Antibody variants against a Caulobacteraceae chemotaxis protein

A lone arginine supplies the only positive charge in the helical site on this target, a chemotaxis protein from Caulobacteraceae. The rest of the site mixes acidic, neutral polar and nonpolar residues.

Target sequence: MLSRSRTLLTAVSDELAEIRAQVDELSGLTSELMGYCPPEKLSGVMARIQDFDLLIQRLDGLSGLSAALGAGVPMDTALQVLTLTDQSNRLSPGATQASADKASGDLMLFD

The binder was an antibody Fv, which started as: VH: QVQLVQSGAEVKKPGASVKVSCKAFGYTFTTYNIHWVRQAPGQGLEWVGWINPSSGETNYAQKFQGRVTMTRDTSISTAYMELSRLRSDDTAVYYCAKGLSLFNKFDIWGQGTMVTVSS VL: DIQMTQSPSSVSASVGDRVTIACRASESVQMGLNWYQQRPGKAPQLLIYAALLLGSGVPSRFSGSGSGTDFTLTINSLQPEDFATYYCQQSGSYPFTFGGGTKLEIK

This is the structural model for those sequences.
């Protein structure tokens, strides 16, 4: 991988970490505001809180992957930093063609 | 792999100070607070405080205010907790933990550092 | 400081049992209640956050309930690896405080 490309990947990793930090800060504000939530609405709010946790994990995964690639780690090893199965599946070699084939094919609708 | 690795066990006399280190791996060190939690032998867990590695801002439990100092070195992704004027009841395992603002959960913990204070 | 009282202090149970552990806060912490598992000689591990939500990779046999001052951790169909000490932690107010722990032993 060219040195310029590795420098960009390191910069992308840092940008993703900053976005994740902002999401975590917003999730903290949401945690504080739950103290004012009427009890009958808590289950709906809790489901949205779980969305923050998943988003944080996805951003950490992408930041870690980009950092590893920027450091020159081989692709297959770098992909092992991903902890979310769905994310790992989407980013694995060959996944894009398999997903595009299934998204464009009628076969998935009748399995 | 995300992990926190702490310095080794310490044996100290009353009145001394101890400084425990916590080195972060596998994530951007500056974007999460580092919390310190201790556990006396056979006892429960006690929160000591946190440091924001980006700003250096700290928040200490009142019980430790004036005796604890938390610092960090961002160039080596390492947080430190120093506890001064040690007493025998400071004997404990000291943990560092990565904290999220989301309900202040501690999702990754270091392996712990045993600090023994004895005459 | 908010005092966290856990009960029981210990419980003996068999593989396959359902176990319930209680945690009470001296004042409301709303949903700011986390649960940790600590195996002997190991650091604590996050099980439950926000009273109800499973931590990453935590098996679905663990569940949390409660809000305000009274909280419960339930383990359905106890497994051999679940024998450990469990701690609740409030995150509603500084300083963060922990319950005294509940040791779960094999019968």
């Amino acid at each position: 991988m060219l040195s310029r490309s590795r420098t960009l990947l390191t910069a992308v990793s840092d940008e993703l970490a900053e976005i994740r930090a902002q999401v975590d800060e917003l999730s903290g504000l949401t945690s504080e505001l739950m103290g004012y939530c009427p009890p009958e609405k808590l289950s709906g709010v809790m489901a949205r809180i779980q969305d923050f946790d998943l988003l944080i994990q996805r951003l950490d995964g992408l930041s870690g992957l980009s950092a590893a690639l920027g450091a020159g780690v081989p692709m297959d090893t770098a992909l092992q930093v991903l902890t979310l199965t769905d994310q790992s599946n989407r980013l694995s070699p060959g996944a894009t063609q398999a997903s595009a084939d299934k998204a464009s094919g009628d076969l998935m609708l009748f399995d | 792999q995300v992990q926190l690795v702490q310095s080794g066990a310490e044996v100290k006399k009353p009145g001394a100070s101890v400084k425990v280190s916590c080195k972060a791996f596998g994530y951007t060190f500056t974007t999460y607070n580092i919390h310190w939690v201790r556990q006396a032998p056979g006892q429960g867990l006690e929160w000591v405080g946190w440091i924001n590695p980006s700003s250096g801002e700290t928040n200490y439990a009142q019980k430790f205010q004036g005796r604890v100092t938390m610092t960090r070195d961002t160039s080596i992704s390492t947080a430190y907790m120093e506890l001064s004027r040690l007493r025998s009841d400071d004997t404990a395992v000291y943990y560092c933990a990565k904290g999220l603002s989301l309900f202040n959960k501690f999702d990754i913990w270091g392996q712990g550092t045993m600090v023994t204070v004895s005459s | 400081d908010i005092q966290m009282t856990q009960s029981p202090s210990s419980v003996s149970a068999s593989v396959g049992d359902r176990v319930t552990i209680a945690c009470r806060a001296s004042e409301s912490v709303q949903m700011g209640l986390n649960w940790y598992q600590q195996r002997p000689g190991k650091a604590p591990q996050l099980l439950i956050y926000a009273a109800l939500l499973l931590g990453s990779g935590v098996p679905s046999r663990f569940s949390g309930s409660g809000s305000g001052t009274d909280f419960t951790l339930t383990i359905n169909s106890l497994q051999p690896e679940d024998f450990a000490t469990y701690y609740c932690q409030q995150s509603g107010s500084y300083p963060f405080t922990f319950g005294g722990g509940t040791k779960l032993e094999i019968k």

Residues are numbered sequentially along each chain, not by an antibody scheme. Every structure and effect on binding here is a prediction model's presumably sensible guess, and none was measured. Each mutant was made from the current lead, the best design at that point, and compared with it.

1. Heavy-chain T31D was predicted to bind far more weakly than the starting design. In CDR-H1, the threonine had rested against target A17 and A21 and hydrogen-bonded to target R20 through side chain and backbone. The mutant could not be placed reliably, so the cause is uncertain, but a carboxylate may be unwelcome beside these alanines and the acidic target E18.

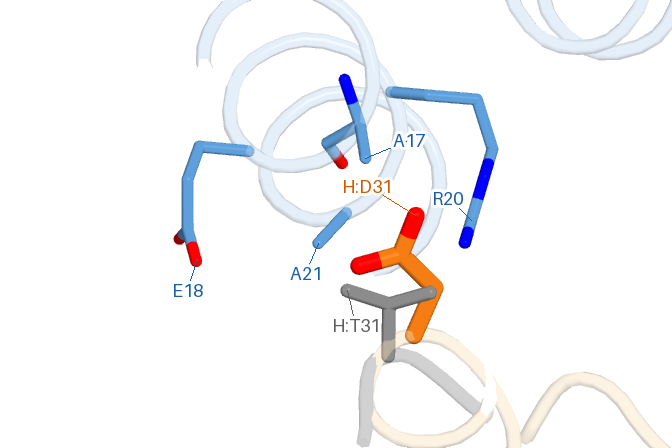
Heavy-chain T31D laid onto the earlier design's pose, with the old side chain gray, the new one orange, and target A17, E18, R20 and A21 blue. The close-ups each come from a single predicted structure, whose polar contacts are dashed; the text follows the consensus of the predictions, so the two can differ.

2. Heavy-chain S101K was predicted to bind more tightly and became the current lead. The serine in CDR-H3 had hydrogen-bonded to target D24. Lysine gave up the side-chain bond but kept the backbone bond and packing, and it reached target E25 to form a salt bridge. A long, positive side chain probably suits this acidic pair.

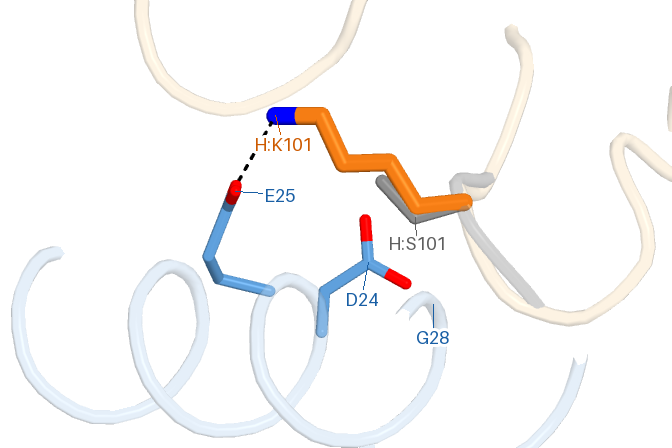
Heavy-chain S101K with target D24, E25 and G28.

3. Heavy-chain T31E together with light-chain Y49E underperformed badly in silico. The threonine had engaged target R20, while the framework tyrosine had lain against target D53 and hydrogen-bonded to it. No dependable binding arrangement emerged. Both swaps added negative charge toward an acidic surface, a plausible cause, but their effects could not be separated.

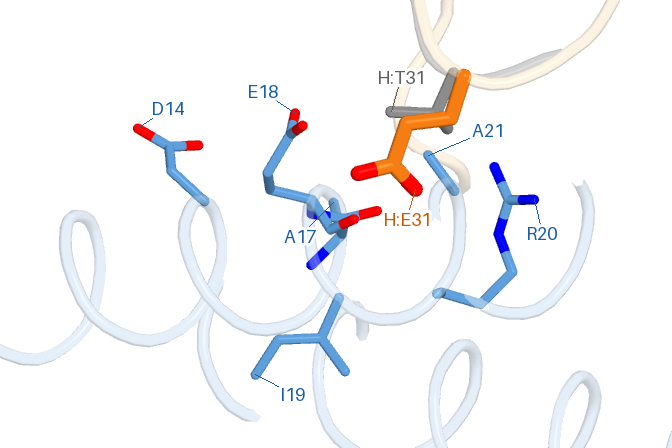
Heavy-chain T31E overlaid on the earlier design's pose, near target A17, E18, R20 and A21.

4. With heavy-chain Y32F, the modelled interface deteriorated. This CDR-H1 tyrosine had touched and hydrogen-bonded to target R20 and D60. Phenylalanine, lacking the hydroxyl, only leaned on target R20 and D24, and light-chain L53 lost contact with target I49. A ring alone apparently could not replace a polar partner among these charged residues.

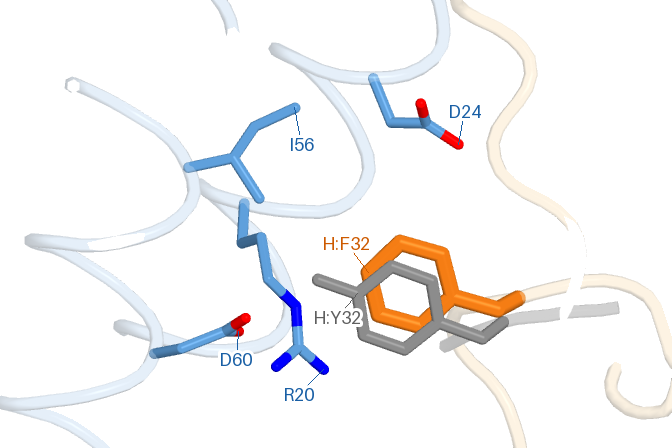
Heavy-chain Y32F with target R20, D24, I56 and D60.

5. The mutant pairing heavy-chain S54K with light-chain G32S outperformed the current lead in silico, and both swaps were carried forward. Neither original residue had touched the target consistently. The new lysine in CDR-H2 formed a salt bridge with target E18, while the serine in CDR-L1 still made no lasting contact. The bridge is the likelier explanation, although neither swap was tested alone.

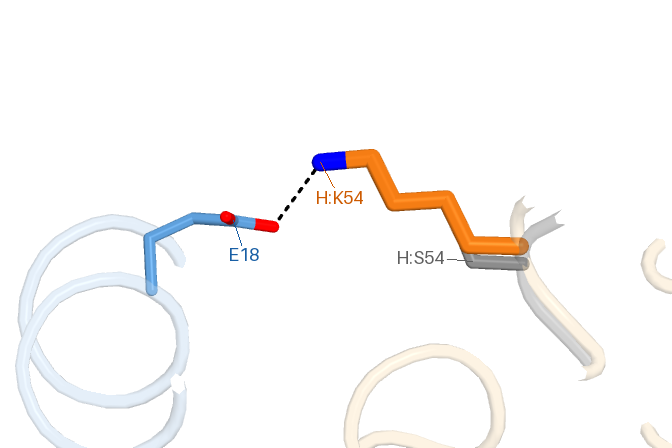
Heavy-chain S54K with target E18.

6. Heavy-chain T31D, repeated on the new lead, was predicted to be very harmful. The threonine's contacts with target A17, R20 and A21 gave way to a complex that could not be modelled with confidence. The lysines added elsewhere evidently did not make an acid acceptable here.

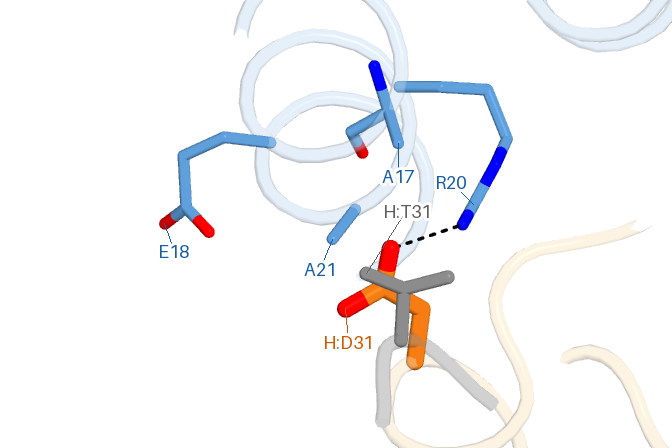
Heavy-chain T31D with target A17, E18, R20 and A21.

7. Light-chain Y49Q was predicted to bind much worse. Where tyrosine had offered target D53 a ring and a hydrogen bond, glutamine only grazed target Q50 and D53. Heavy-chain L100 also came away from target D24, and light-chain L53 from target I49. Glutamine can donate hydrogen bonds too, so the ring's reach and bulk probably mattered.

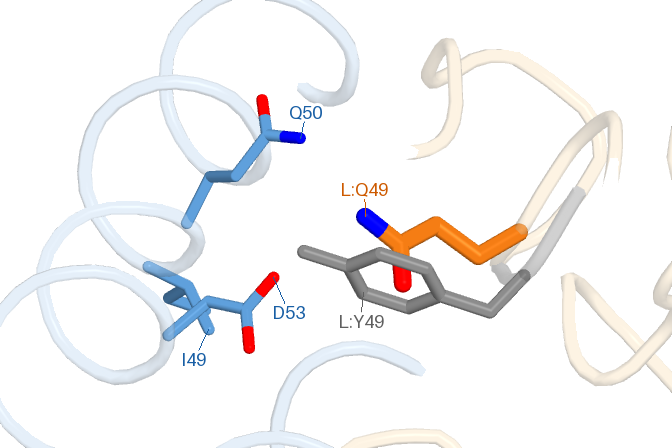
Light-chain Y49Q with target I49, Q50 and D53.

8. The modelled interface deteriorated sharply with heavy-chain L102H. The CDR-H3 leucine had fitted against target S27 and D53, with its backbone hydrogen-bonded to target D24. The histidine mutant had no trustworthy placement. A flat, polar ring may be a poor match for the space that leucine filled.

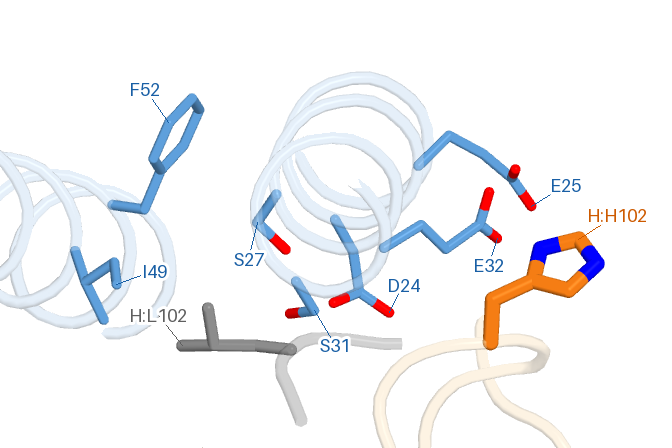
Heavy-chain L102H set on the earlier design's pose, near target D24, S27, I49 and F52.

9. Heavy-chain L102I was predicted to bind more weakly. Isoleucine preserved the leucine's contacts with target D24, S27 and D53 and also touched target I49, but heavy-chain L100 lost its packing against target D24. Branching closer to the backbone may have nudged the loop, though the contacts explain this result only partly.

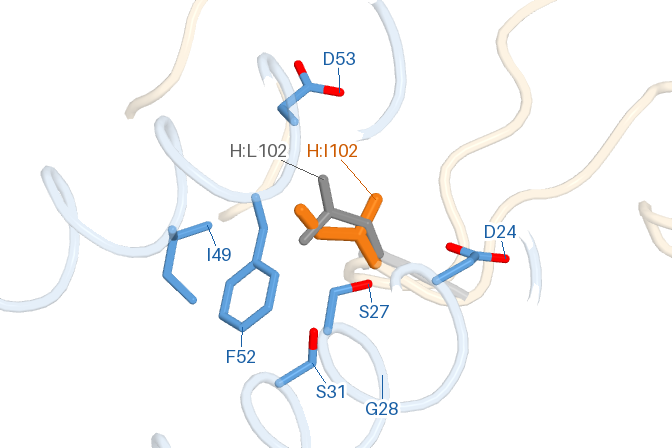
Heavy-chain L102I with target D24, S27, I49 and D53.

10. In silico, heavy-chain F103V underperformed by a wide margin. The CDR-H3 phenylalanine had covered target S31, M34 and I49 and made a backbone hydrogen bond to that serine. With valine, no convincing complex was found. Although also nonpolar, valine is presumably too short to span this patch.

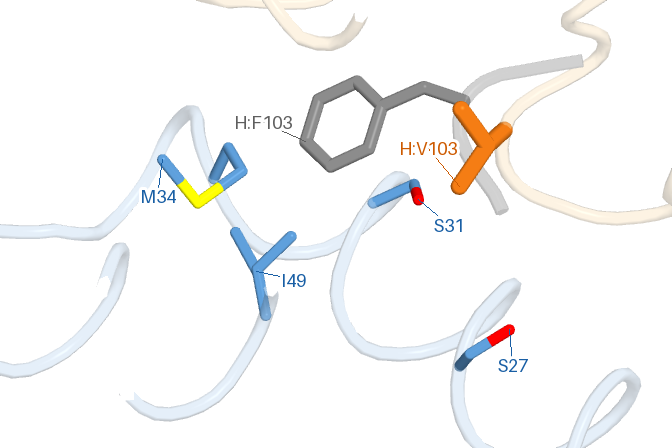
Heavy-chain F103V superimposed on the earlier design's pose, with target S27, S31, M34 and I49.

11. Light-chain M31Y improved the modelled interface and joined the current lead. In CDR-L1, tyrosine met the same nonpolar target residues as methionine had: M34, L42 and M46. Heavy-chain F103 gained contact with target T30 but lost its backbone bond to target S31, and light-chain Q30 stopped packing against target G35. A broad, rigid ring may cover the patch better, but these mixed changes do not settle the reason.

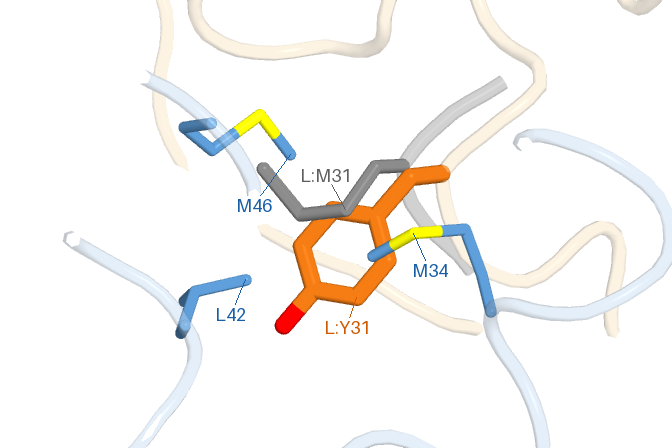
Light-chain M31Y with target M34, L42 and M46.

12. Heavy-chain Y32F, made on this lead, was again predicted to bind worse. The ring now lay against target R20 and I56, without the tyrosine's hydrogen bonds to target R20 and D60. The same result in a different background strengthened the case for a polar group here.

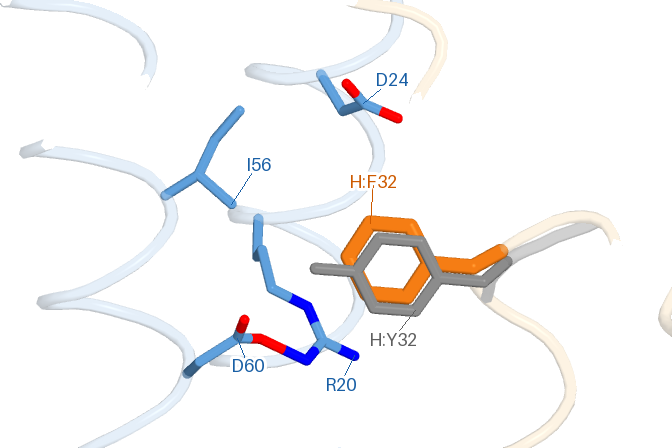
Heavy-chain Y32F among target R20, D24, I56 and D60.

13. Combining heavy-chain Y32A and L102Y was predicted to be severely harmful. The original tyrosine had bonded to target R20 and D60, and the leucine had sat against target S27, F52 and D53. The mutant's position on the target was left unresolved. Lost hydrogen bonding, crowding by the new ring, or both could have been responsible.

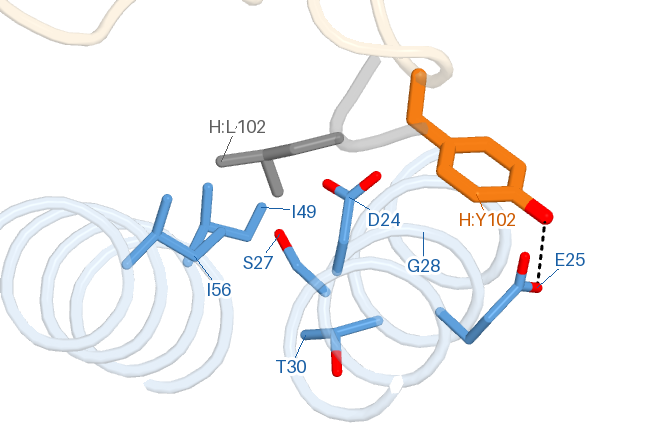
Heavy-chain L102Y with target D24, S27, T30, I49 and I56.

14. Heavy-chain T31W with heavy-chain Y32N underperformed in silico. Tryptophan spread over target A17, E18 and A21 but lacked the threonine's hydrogen bonds to target R20. Asparagine kept a bond to that arginine while losing target D60, and heavy-chain K98 came close to the arginine's like charge. This mutant alone could not show which swap was costly.

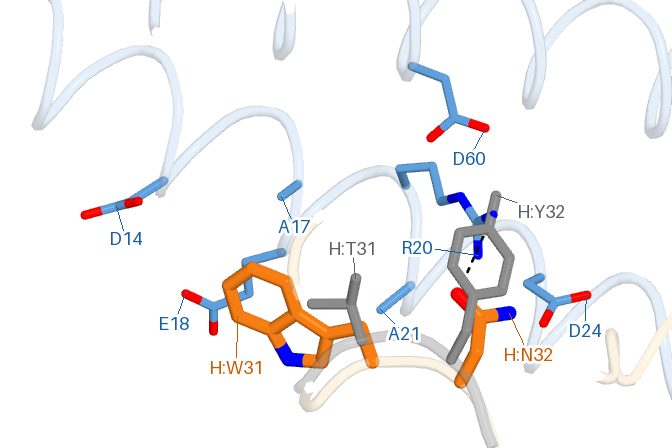
Heavy-chain T31W and Y32N with target A17, E18, R20, A21 and D60.

15. Light-chain L53T was predicted to bind far more weakly. The CDR-L2 leucine had reached target M46, I49 and Q50, of which threonine retained only the glutamine. Light-chain Y31 also lost target M46 and heavy-chain F103 lost target T30, although light-chain Q30 regained its packing against target G35. The smaller, more polar residue seems to have loosened the surrounding hydrophobic cluster.

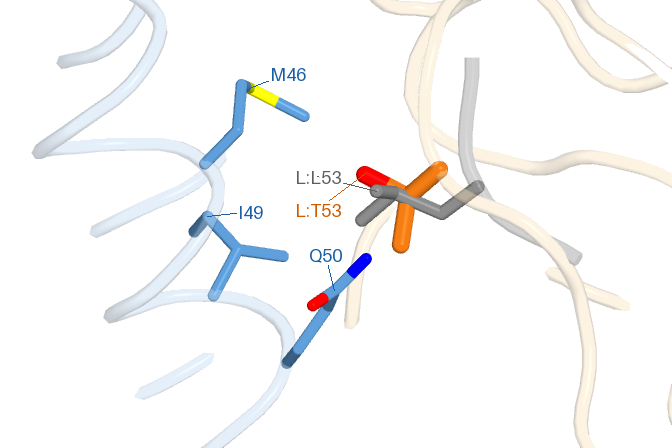
Light-chain L53T with target M46, I49 and Q50.

16. Heavy-chain Y32N alone was predicted to be harmless, performing about as well as the current lead, which was retained. Asparagine hydrogen-bonded to target R20 but not to target D60, and heavy-chain K98 again approached the arginine. Set beside the phenylalanine mutants, this suggests that bonding to target R20 mattered more than the ring or the aspartate contact. It also points to heavy-chain T31W as the costly swap in mutant 14.

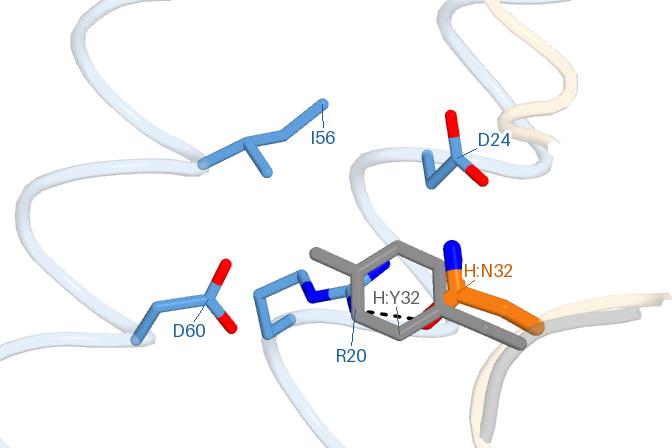
Heavy-chain Y32N with target R20, D24, I56 and D60.

17. With heavy-chain F103L, the antibody was predicted to bind much worse. Phenylalanine had nestled against target T30, S31, M34 and I49, whereas the leucine mutant yielded no reliable complex. Since neither valine nor leucine could stand in, this spot probably calls for the size and flat face of an aromatic ring.

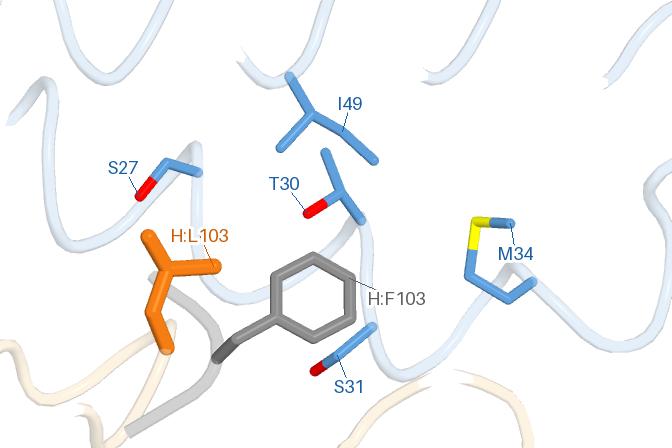
Heavy-chain F103L laid over the earlier design's pose, with target T30, S31, M34 and I49.

The best design overall was mutant 11, carrying heavy-chain S54K and S101K and light-chain M31Y and G32S. It was predicted to bind far better than the start, and its interface was modelled with confidence.

Final sequence: VH: QVQLVQSGAEVKKPGASVKVSCKAFGYTFTTYNIHWVRQAPGQGLEWVGWINPKSGETNYAQKFQGRVTMTRDTSISTAYMELSRLRSDDTAVYYCAKGLKLFNKFDIWGQGTMVTVSS VL: DIQMTQSPSSVSASVGDRVTIACRASESVQYSLNWYQQRPGKAPQLLIYAALLLGSGVPSRFSGSGSGTDFTLTINSLQPEDFATYYCQQSGSYPFTFGGGTKLEIK

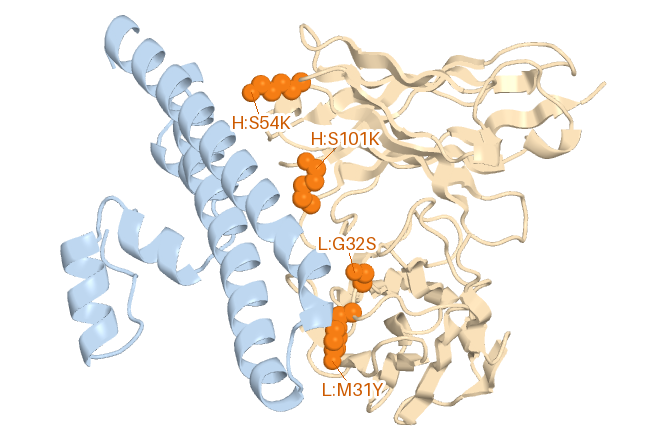
The whole final complex, with the target pale blue, the binder pale orange, and side chains that differ from the start as orange spheres.

The predictions favor a binder that meets this target's acids with positive charges and hydrogen-bond donors. Heavy-chain K101 paired with target E25, and heavy-chain K54, tested only alongside another swap, paired with target E18. Target D53 was held by heavy-chain K105, which was never varied, and by light-chain Y49, where tyrosine was much preferred to glutamine. At target R20, the models favor neutral hydrogen-bonding partners: threonine at heavy-chain 31, and tyrosine or asparagine at heavy-chain 32.

The nonpolar surface around target M34, L42, M46, I49 and F52 appears to want closely fitting hydrophobic side chains. The predictions favor leucine at heavy-chain 102 and light-chain 53, phenylalanine at heavy-chain 103, and tyrosine at light-chain 31. They argue against an acid, and probably great bulk, at heavy-chain 31, a side chain unable to hydrogen-bond at heavy-chain 32, a reshaped one at heavy-chain 102, and smaller ones at heavy-chain 103 or light-chain 49 and 53.